The binder covered a stretch of the endoribonuclease YbeY from Treponema made up of several strands, their adjoining loops and a neighbouring helix. The binder's first and third helices supplied most of the contacts, with the second reaching a target loop. All structures and effects on binding described here came from computation, and none from experiment.

Target sequence: MADRIAVSLSENAALPSWIENVAPFTQKALGVLGFSGEEISILLCDDAYMAFLNKTYRGIEGATDVLSFENGTSYIDEEGTEWKCAGDIAISLDTLSKNAAAFETDEDSELKRLIVHGLLHLNGYDHGKEHIEEGKAPECDMLVIQEQVLAKLCGEKIIG

Starting binder sequence: QKLSPKEIYEIINSLYRSIRSKFKSKEIKKEAGEEILEILKEIFKDSEDEKPLIFAFEQKIKKI

The predicted pose of the binder on its target:
């Protein structure tokens, strides 16, 4: 079963040439994580828009690289298929560029990291995932899983 | 008493789920979604806080 992934650009953000590659990557990442039948929206934005989101929905001043808005509800469509509305992810392209430079890595690698990070949050992963994976040590940490997924997807390109 | 941004987010998500679950054809779902979108734009026309939620809803309806 496929997923439903909507990718959009905030008002006034520059349209990236690679925007069409975001949904296919996200689909593959969900597959590697073992998730299907998910509806997810991804908003690409600038730091001004991200700062507005961060303030409005988190009460925090300033931009950040990624925000996740968990939904977790479901519906059954006209064909009897259950869809999980996992939620929404916002990614700042400005912060992406700054962080890639600061980490001395490319923007493609950083973008893939932010997407996988958001997907994990929308699917119930966090620092307390031992509740999900009973008795698991730091190896089952969200960050460990994130890096394992990224390694499996290392041949996939969004920006490039 | 005004609803919080989080409460409005939940309401808009509920409307989307209703559209997807209650109608039998993609064409009718899209038409219903477009009608609800226009209502949301009118209700919140004087507020910036809901624009990201309405924009996300619009993008989801377009994908039907």
């Amino acid at each position: 079963m496929a997923d439903r992934i909507a990718v959009s650009l905030s008002e006034n953000a520059a349209l990236p040439s690679w925007i069409e590659n975001v949904a296919p990557f996200t689909q593959k990442a969900l597959g590697v994580l073992g998730f299907s039948g998910e509806e997810i929206s991804i908003l690409l934005c600038d730091d001004a828009y991200m700062a507005f989101l961060n303030k409005t929905y988190r009460g925090i001043e300033g931009a950040t690289d990624v925000l996740s808005f968990e939904n977790g509800t479901s519906y059954i469509d006209e064909e009897g298929t259950e869809w999980k509305c996992a939620g929404d992810i916002a990614i700042s392209l400005d912060t992406l560029s700054k962080n890639a430079a600061a980490f001395e890595t490319d923007e493609d690698s950083e973008l893939k990291r932010l997407i996988v990070h958001g997907l994990l949050h929308l699917n119930g992963y966090d620092h307390g995932k031992e509740h999900i994976e009973e008795g698991k040590a730091p190896e089952c940490d969200m960050l460990v899983i994130q890096e394992q997924v990224l390694a499996k997807l290392c041949g996939e390109k969004i920006i490039g | 008493q005004k609803l919080s941004p989080k409460e409005i987010y939940e309401i808009i998500n509920s409307l989307y789920r209703s559209i997807r679950s209650k109608f039998k054809s993609k064409e009718i779902k899209k038409e219903a979604g477009e009608e609800i979108l226009e209502i949301l734009k009118e209700i919140f026309k004087d507020s910036e806080d809901e624009k990201p939620l309405i924009f996300a809803f619009e993008q989801k309806i377009k994908k039907i």

Every edit was made in the binder, and each variant was compared with the working design, the best found up to that point.

The first variant had histidine in place of Arg17 and glutamine in place of Lys60. Arg17, in the first helix, had hydrogen-bonded to target Thr73 and lain against Tyr75 and Cys85, while Lys60, in the third, had formed a salt bridge with target Asp88. The variant scored far below the starting design, and its position on the target could not be modelled reliably. Histidine is shorter than arginine and glutamine lacks lysine's charge, so either could have been responsible.

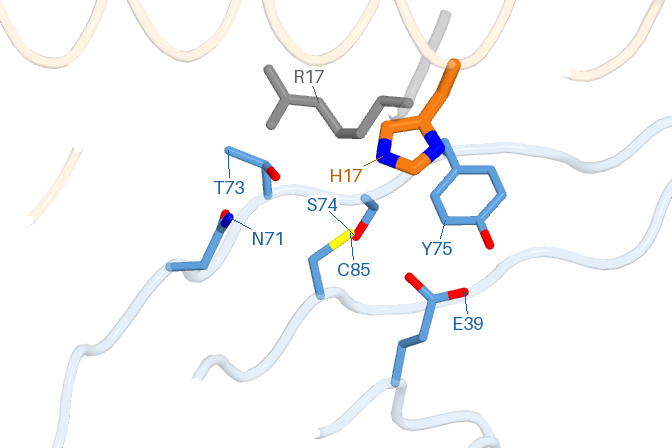
Histidine in place of Arg17 near target Thr73, Tyr75 and Cys85, with the old side chain gray, the new one orange and target residues blue. Each close-up shows one of several predicted models, with close polar atoms joined by dashes; the text follows the consensus of the predictions, so the two can differ.

Next came alanine in place of Lys63, which had rested against target Ala6 from the end of the third helix. This edit was expected to enhance affinity and entered the working design. The alanine only grazed Ala6, so new contact did not explain the gain. Perhaps a long, charged side chain was costly to hold beside a small nonpolar one.

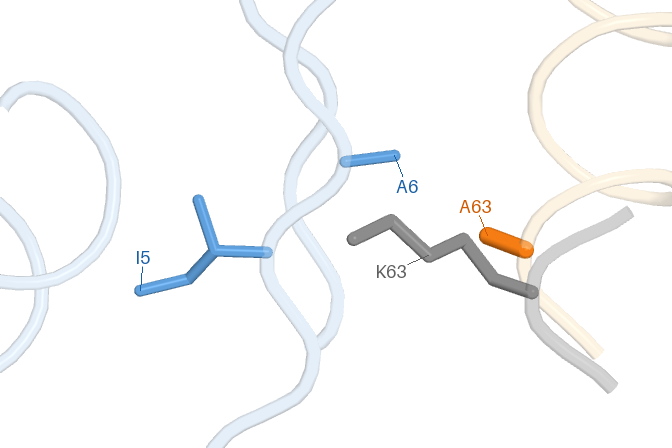
Alanine in place of Lys63, beside target Ile5 and Ala6.

Asparagine in place of Asp49 was paired with methionine in place of Gln59, both in the third helix. Asp49 had touched target Thr56 and made a backbone hydrogen bond to Tyr57; Gln59 had touched target Ser8. The pair ranked lower. Both new residues kept the same partners, leaving the drop unexplained by contacts.

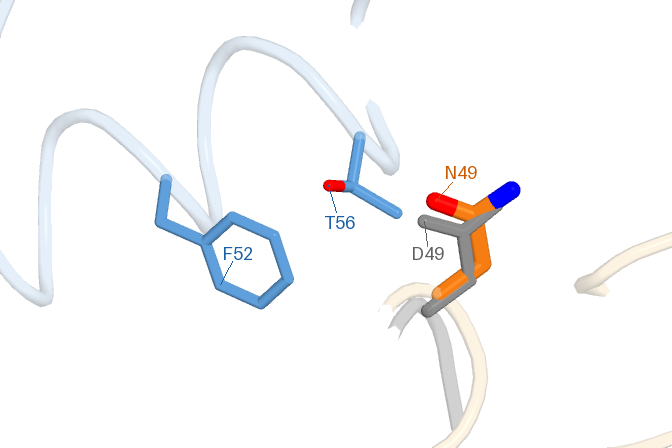
Asparagine in place of Asp49, near target Phe52 and Thr56.

In the second helix, asparagine in place of Lys29 altered a residue that had formed a salt bridge with target Glu78. The edit was predicted to be very harmful, and no dependable complex emerged. Short, neutral asparagine cannot form that bridge, which suggested that the charge pair helped hold the binder in position.

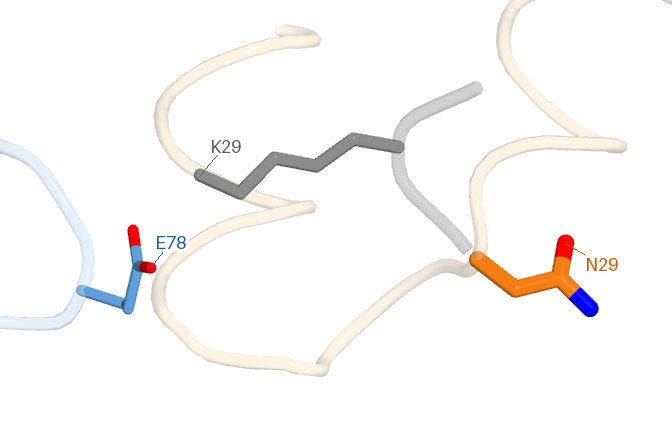
Asparagine in place of Lys29, overlaid on the earlier design's pose beside target Glu78.

Another variant combined leucine in place of Tyr9 with alanine in place of Pro52. Tyr9, in the first helix, had lain against target Phe69 and Asp88, hydrogen-bonding to the backbone of the former and also to the latter. Pro52, in the third, had nestled against target Tyr49, Phe52 and Leu53. This variant ranked far lower, with its placement left uncertain. Leucine has no hydroxyl for hydrogen bonding and alanine offers less surface than proline, so both sites may have suffered.

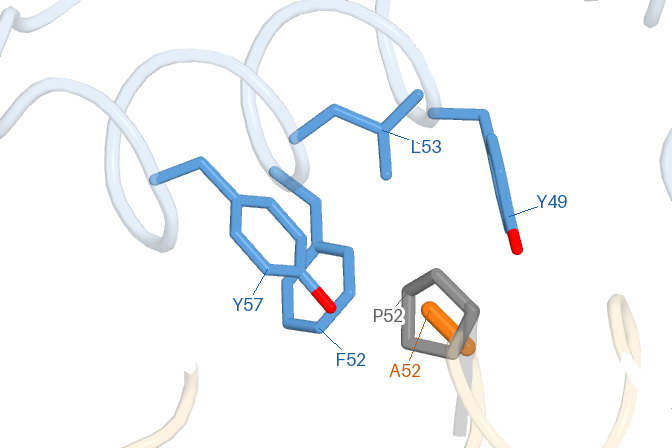
Alanine in place of Pro52, among target Tyr49, Phe52, Leu53 and Tyr57.

Valine in place of Arg20 came with arginine in place of Gln59, the neighbour of target Ser8. From the first helix, Arg20 had formed a salt bridge with target Glu39, hydrogen-bonded to Tyr75, and pressed against both Tyr75 and the like-charged Arg4. Affinity was expected to fall sharply, and no convincing arrangement was found. Valine would remove the repulsion but also the bridge and hydrogen bond, plausibly a poor trade, though the new arginine may have contributed.

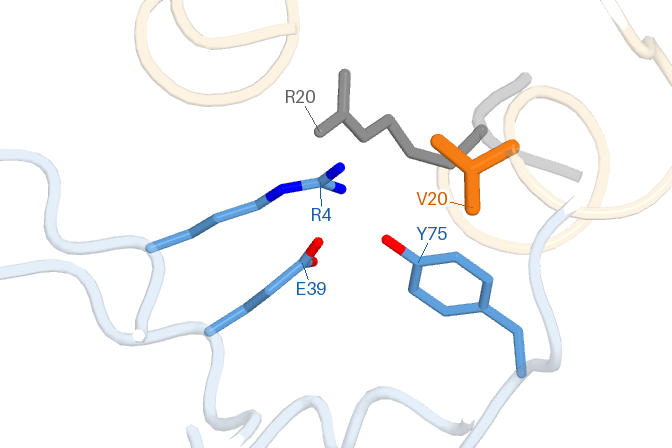
Valine in place of Arg20, near target Arg4, Glu39 and Tyr75.

Leucine in place of Asn13 and histidine in place of Gln59 changed first- and third-helix residues that had touched target Asn71 and Ser8, respectively. The result scored far below the working design and could not be positioned with confidence. Leucine may have suited its polar neighbour poorly, or the histidine ring may have fitted badly against the strand.

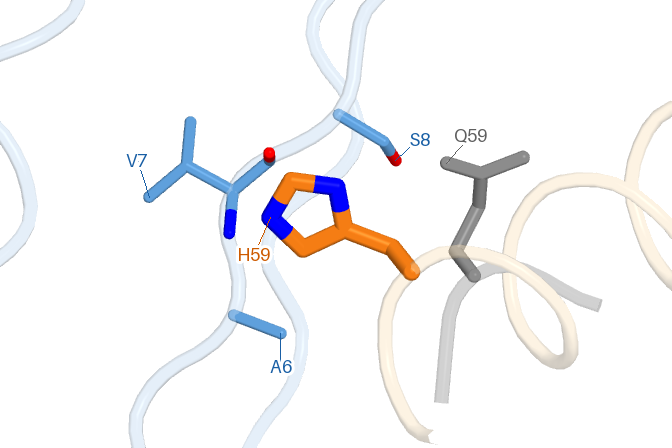
Histidine in place of Gln59, beside target Ala6, Val7 and Ser8.

Phenylalanine in place of Pro5 was tried with proline in place of Lys60. Pro5 had met target Tyr57 at the start of the first helix, and Lys60 had paired with target Asp88. Together the edits were predicted to be very harmful, and the model gave no trustworthy interface. Proline would remove the salt bridge and probably distort the third helix, while phenylalanine may have been too bulky.

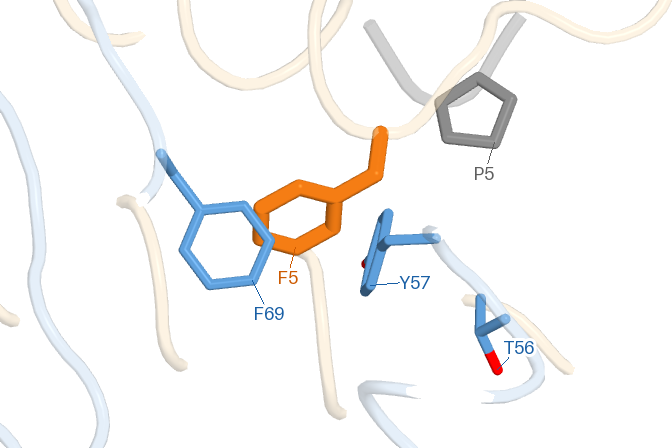
Phenylalanine in place of Pro5, overlaid on the earlier design's pose near target Thr56, Tyr57 and Phe69.

Proline in place of binder Leu53 changed a third-helix side chain that had leaned on target Tyr57. This variant ranked lower. The proline hardly reached Tyr57, binder Pro52 lost target Tyr49, and binder Phe55 lost target Leu9, although binder Tyr16 gained target Cys85. A second consecutive proline probably shifted the helix as well as shrinking a hydrophobic contact.

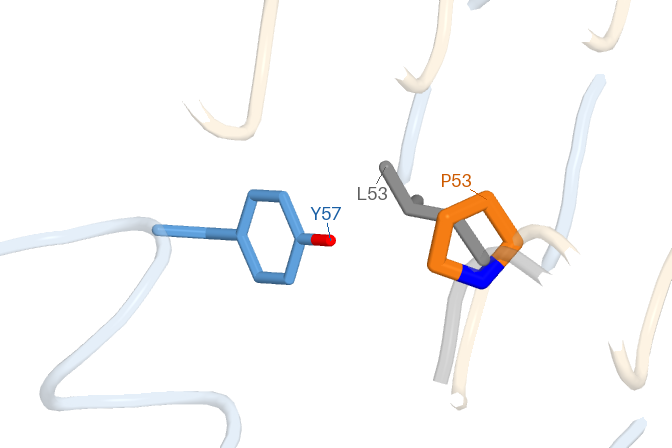
Proline in place of binder Leu53, beside target Tyr57.

Histidine in place of Arg17 returned, now with glutamate in place of Lys24. Arg17 had engaged target Thr73, Tyr75 and Cys85, whereas Lys24, in a loop, had only brushed target Glu78. The combination was expected to reduce affinity greatly, and its binding geometry was unresolved. Two such results cast suspicion on the histidine, but a new negative charge near Glu78 could also have hurt.

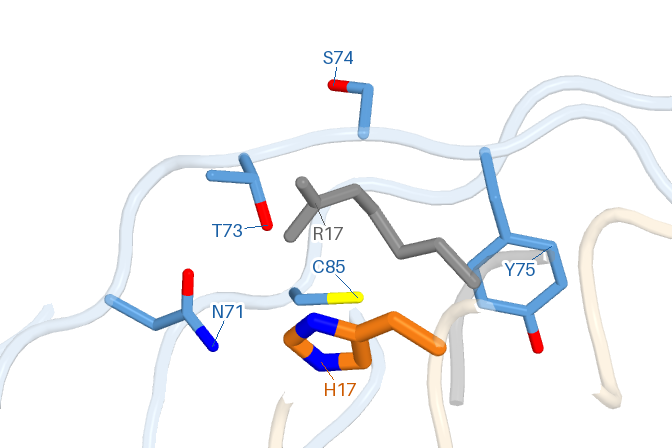
Histidine in place of Arg17, near target Asn71, Thr73, Tyr75 and Cys85.

Glycine in place of Glu50 accompanied tryptophan in place of Phe55, both in the third helix. Glu50 had no lasting target contact, and Phe55 had sat against target Leu9 and Leu43. The variant scored far below the working design. Tryptophan kept both partners and added target Ser8 and Ser10, and glycine made no steady contact, but binder Arg20 lost its bridge to target Glu39. The larger ring may have displaced the binder, or glycine may have loosened the helix.

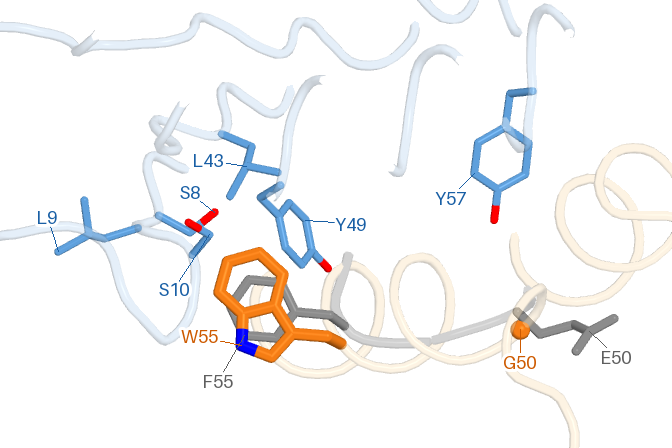
Tryptophan in place of Phe55 and glycine in place of Glu50, with target Ser8, Leu9, Ser10, Leu43, Tyr49 and Tyr57.

Leucine in place of Phe55 and leucine in place of Gln59 altered the residues covering target Leu9, Leu43 and Ser8. This pair ranked far lower and yielded no reliable complex. Branched leucine may have matched these strands less well than a flat ring or an unbranched chain.

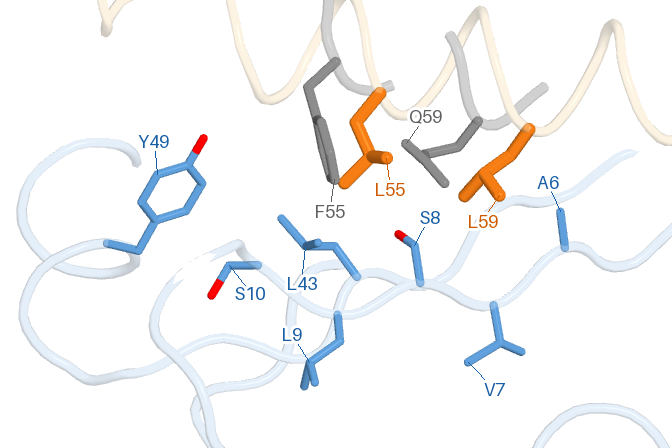
Leucines in place of Phe55 and Gln59, near target Ala6, Ser8, Leu9 and Leu43.

Histidine in place of Arg20 was combined with glutamate in place of Asp49. Arg20 had engaged target Glu39, Tyr75 and Arg4, and Asp49 had met target Thr56 and Tyr57. A large loss of affinity was expected, and the binder's placement was doubtful. Like valine, the mostly neutral histidine would be a poor partner for Glu39, although the longer acid at position 49 could share the blame.

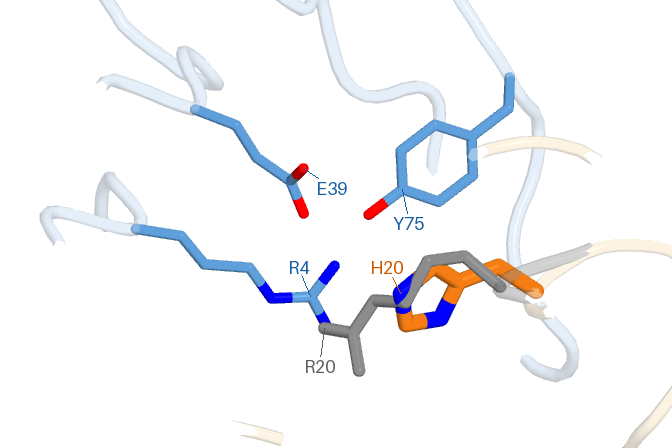
Histidine in place of Arg20, overlaid on the earlier design's pose near target Arg4, Glu39 and Tyr75.

Valine in place of Asp49 came with methionine in place of Phe55, changing the contacts with target Thr56 and Tyr57 and with target Leu9 and Leu43. The edits were predicted to be very harmful. Valine kept the backbone hydrogen bond to Tyr57 but lost Thr56, and methionine traded both leucines for target Ser10. Binder Lys29 lay more closely against target Glu78, and binder Lys51 gained a salt bridge to target Glu11. These additions apparently could not offset the lost packing.

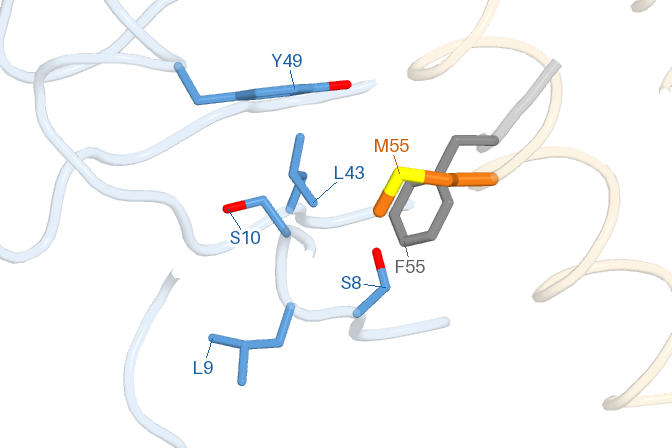
Methionine in place of Phe55, near target Leu9, Ser10 and Leu43.

Lysine in place of Arg17 was paired with glycine in place of Ala63. Arg17 had contacted target Thr73, Tyr75 and Cys85, and Ala63 had skimmed target Ala6. The variant ranked far lower. Lysine still touched Thr73 and Tyr75 but lost the hydrogen bond and Cys85, while glycine had no stable contact. Positive charge alone may not have replaced arginine's flat, hydrogen-bonding tip, though glycine could also have frayed the helix end.

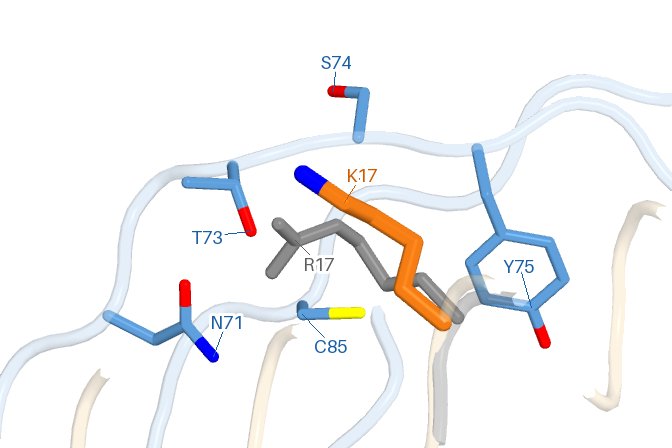
Lysine in place of Arg17, near target Thr73, Tyr75 and Cys85.

Valine in place of Ile19 and phenylalanine in place of Ala56 changed residues in the first and third helices that had made no steady target contact. This variant scored far above the working design and replaced it. Valine stayed clear of the target, but the new ring settled against target Leu43, Phe69 and Asp88. Binder Tyr16 gained target Cys85, and binder Phe55 lost target Leu9. Filling a largely hydrophobic space was the likeliest benefit, although neither edit was tested alone.

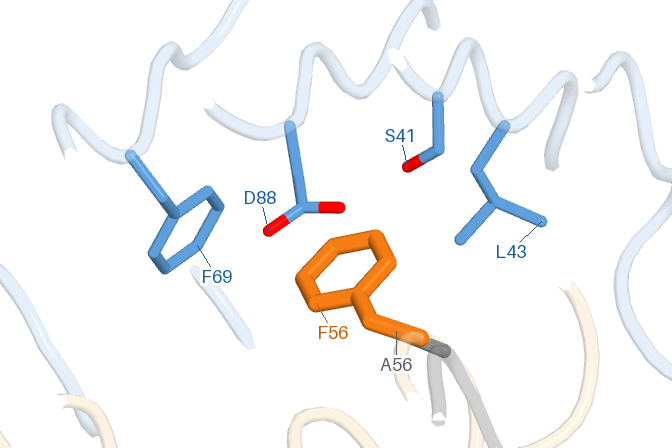
Phenylalanine in place of Ala56, among target Ser41, Leu43, Phe69 and Asp88.

Isoleucine in place of Ser18 changed a first-helix residue with no regular target partner. The edit was predicted to be harmless but no improvement, and was not kept. Isoleucine likewise stayed off the interface, which probably explained the unchanged ranking, and binder Arg17 lost its contact with target Cys85 at no evident cost.

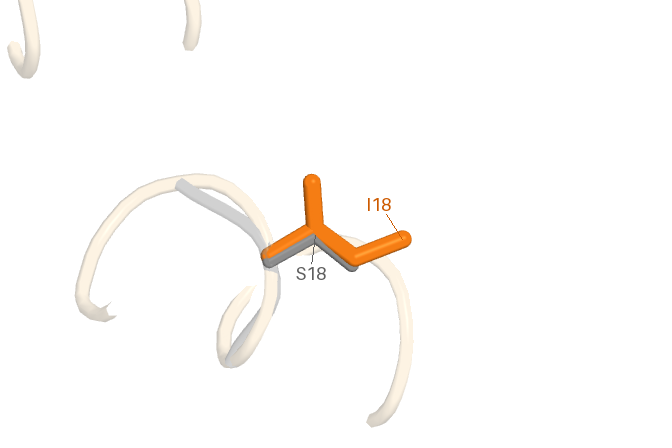
Isoleucine in place of Ser18, with no target residue close enough to be drawn.

Valine in place of Glu50, which by then grazed target Tyr57, was combined with methionine in place of Gln59, which touched target Ser8. The pair was expected to enhance affinity and became the working design. Valine still only grazed Tyr57, while methionine spread across target Ala6, Val7, Ser8, Ser41, Ile42 and Leu43. Binder Phe55 gained target Ser8, and binder Asp49 lost target Thr56. Methionine had reached only Ser8 in the earlier, lower-ranked pairing, so any benefit probably depended on its surroundings, perhaps the new Phe56 one turn away. A contribution from valine could not be excluded.

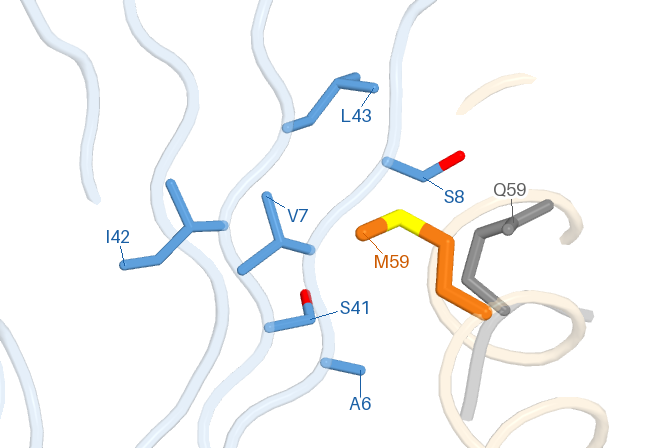
Methionine in place of Gln59, against target Ala6, Val7, Ser8, Ser41, Ile42 and Leu43.

That variant was the best overall. Carrying Val19, Val50, Phe56, Met59 and Ala63, it ranked far higher than the starting design, and its interface was predicted with confidence.

Final binder sequence: QKLSPKEIYEIINSLYRSVRSKFKSKEIKKEAGEEILEILKEIFKDSEDVKPLIFFFEMKIKAI

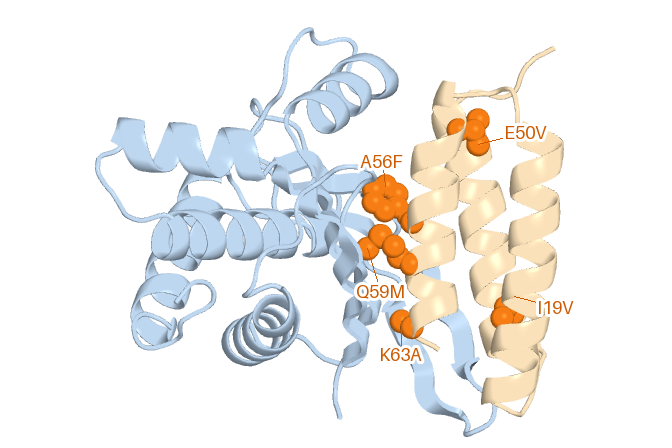
The final complex, with the target pale blue, the binder pale orange and side chains that differ from the start as orange spheres.

The predictions favored a binder that covered the target's strands with nonpolar side chains: phenylalanines at binder positions 55 and 56 around target Leu43, flexible methionine at 59, and small alanine at 63. Binder Pro5, Asp49, Pro52 and Leu53 met the target helix around Tyr57. The favored polar anchors were binder Tyr9 and Lys60 at target Asp88, binder Tyr16 and Arg20 at target Glu39, binder Arg17 at target Thr73 and Tyr75, and binder Lys29 at target Glu78. Support for most individual positions was indirect, coming from paired edits or contacts alone. Within that limit, the predictions argued against shortening or neutralizing those anchors, replacing Phe55, or adding proline or glycine to the third helix, and favored filling unused hydrophobic space while leaving the polar contacts intact.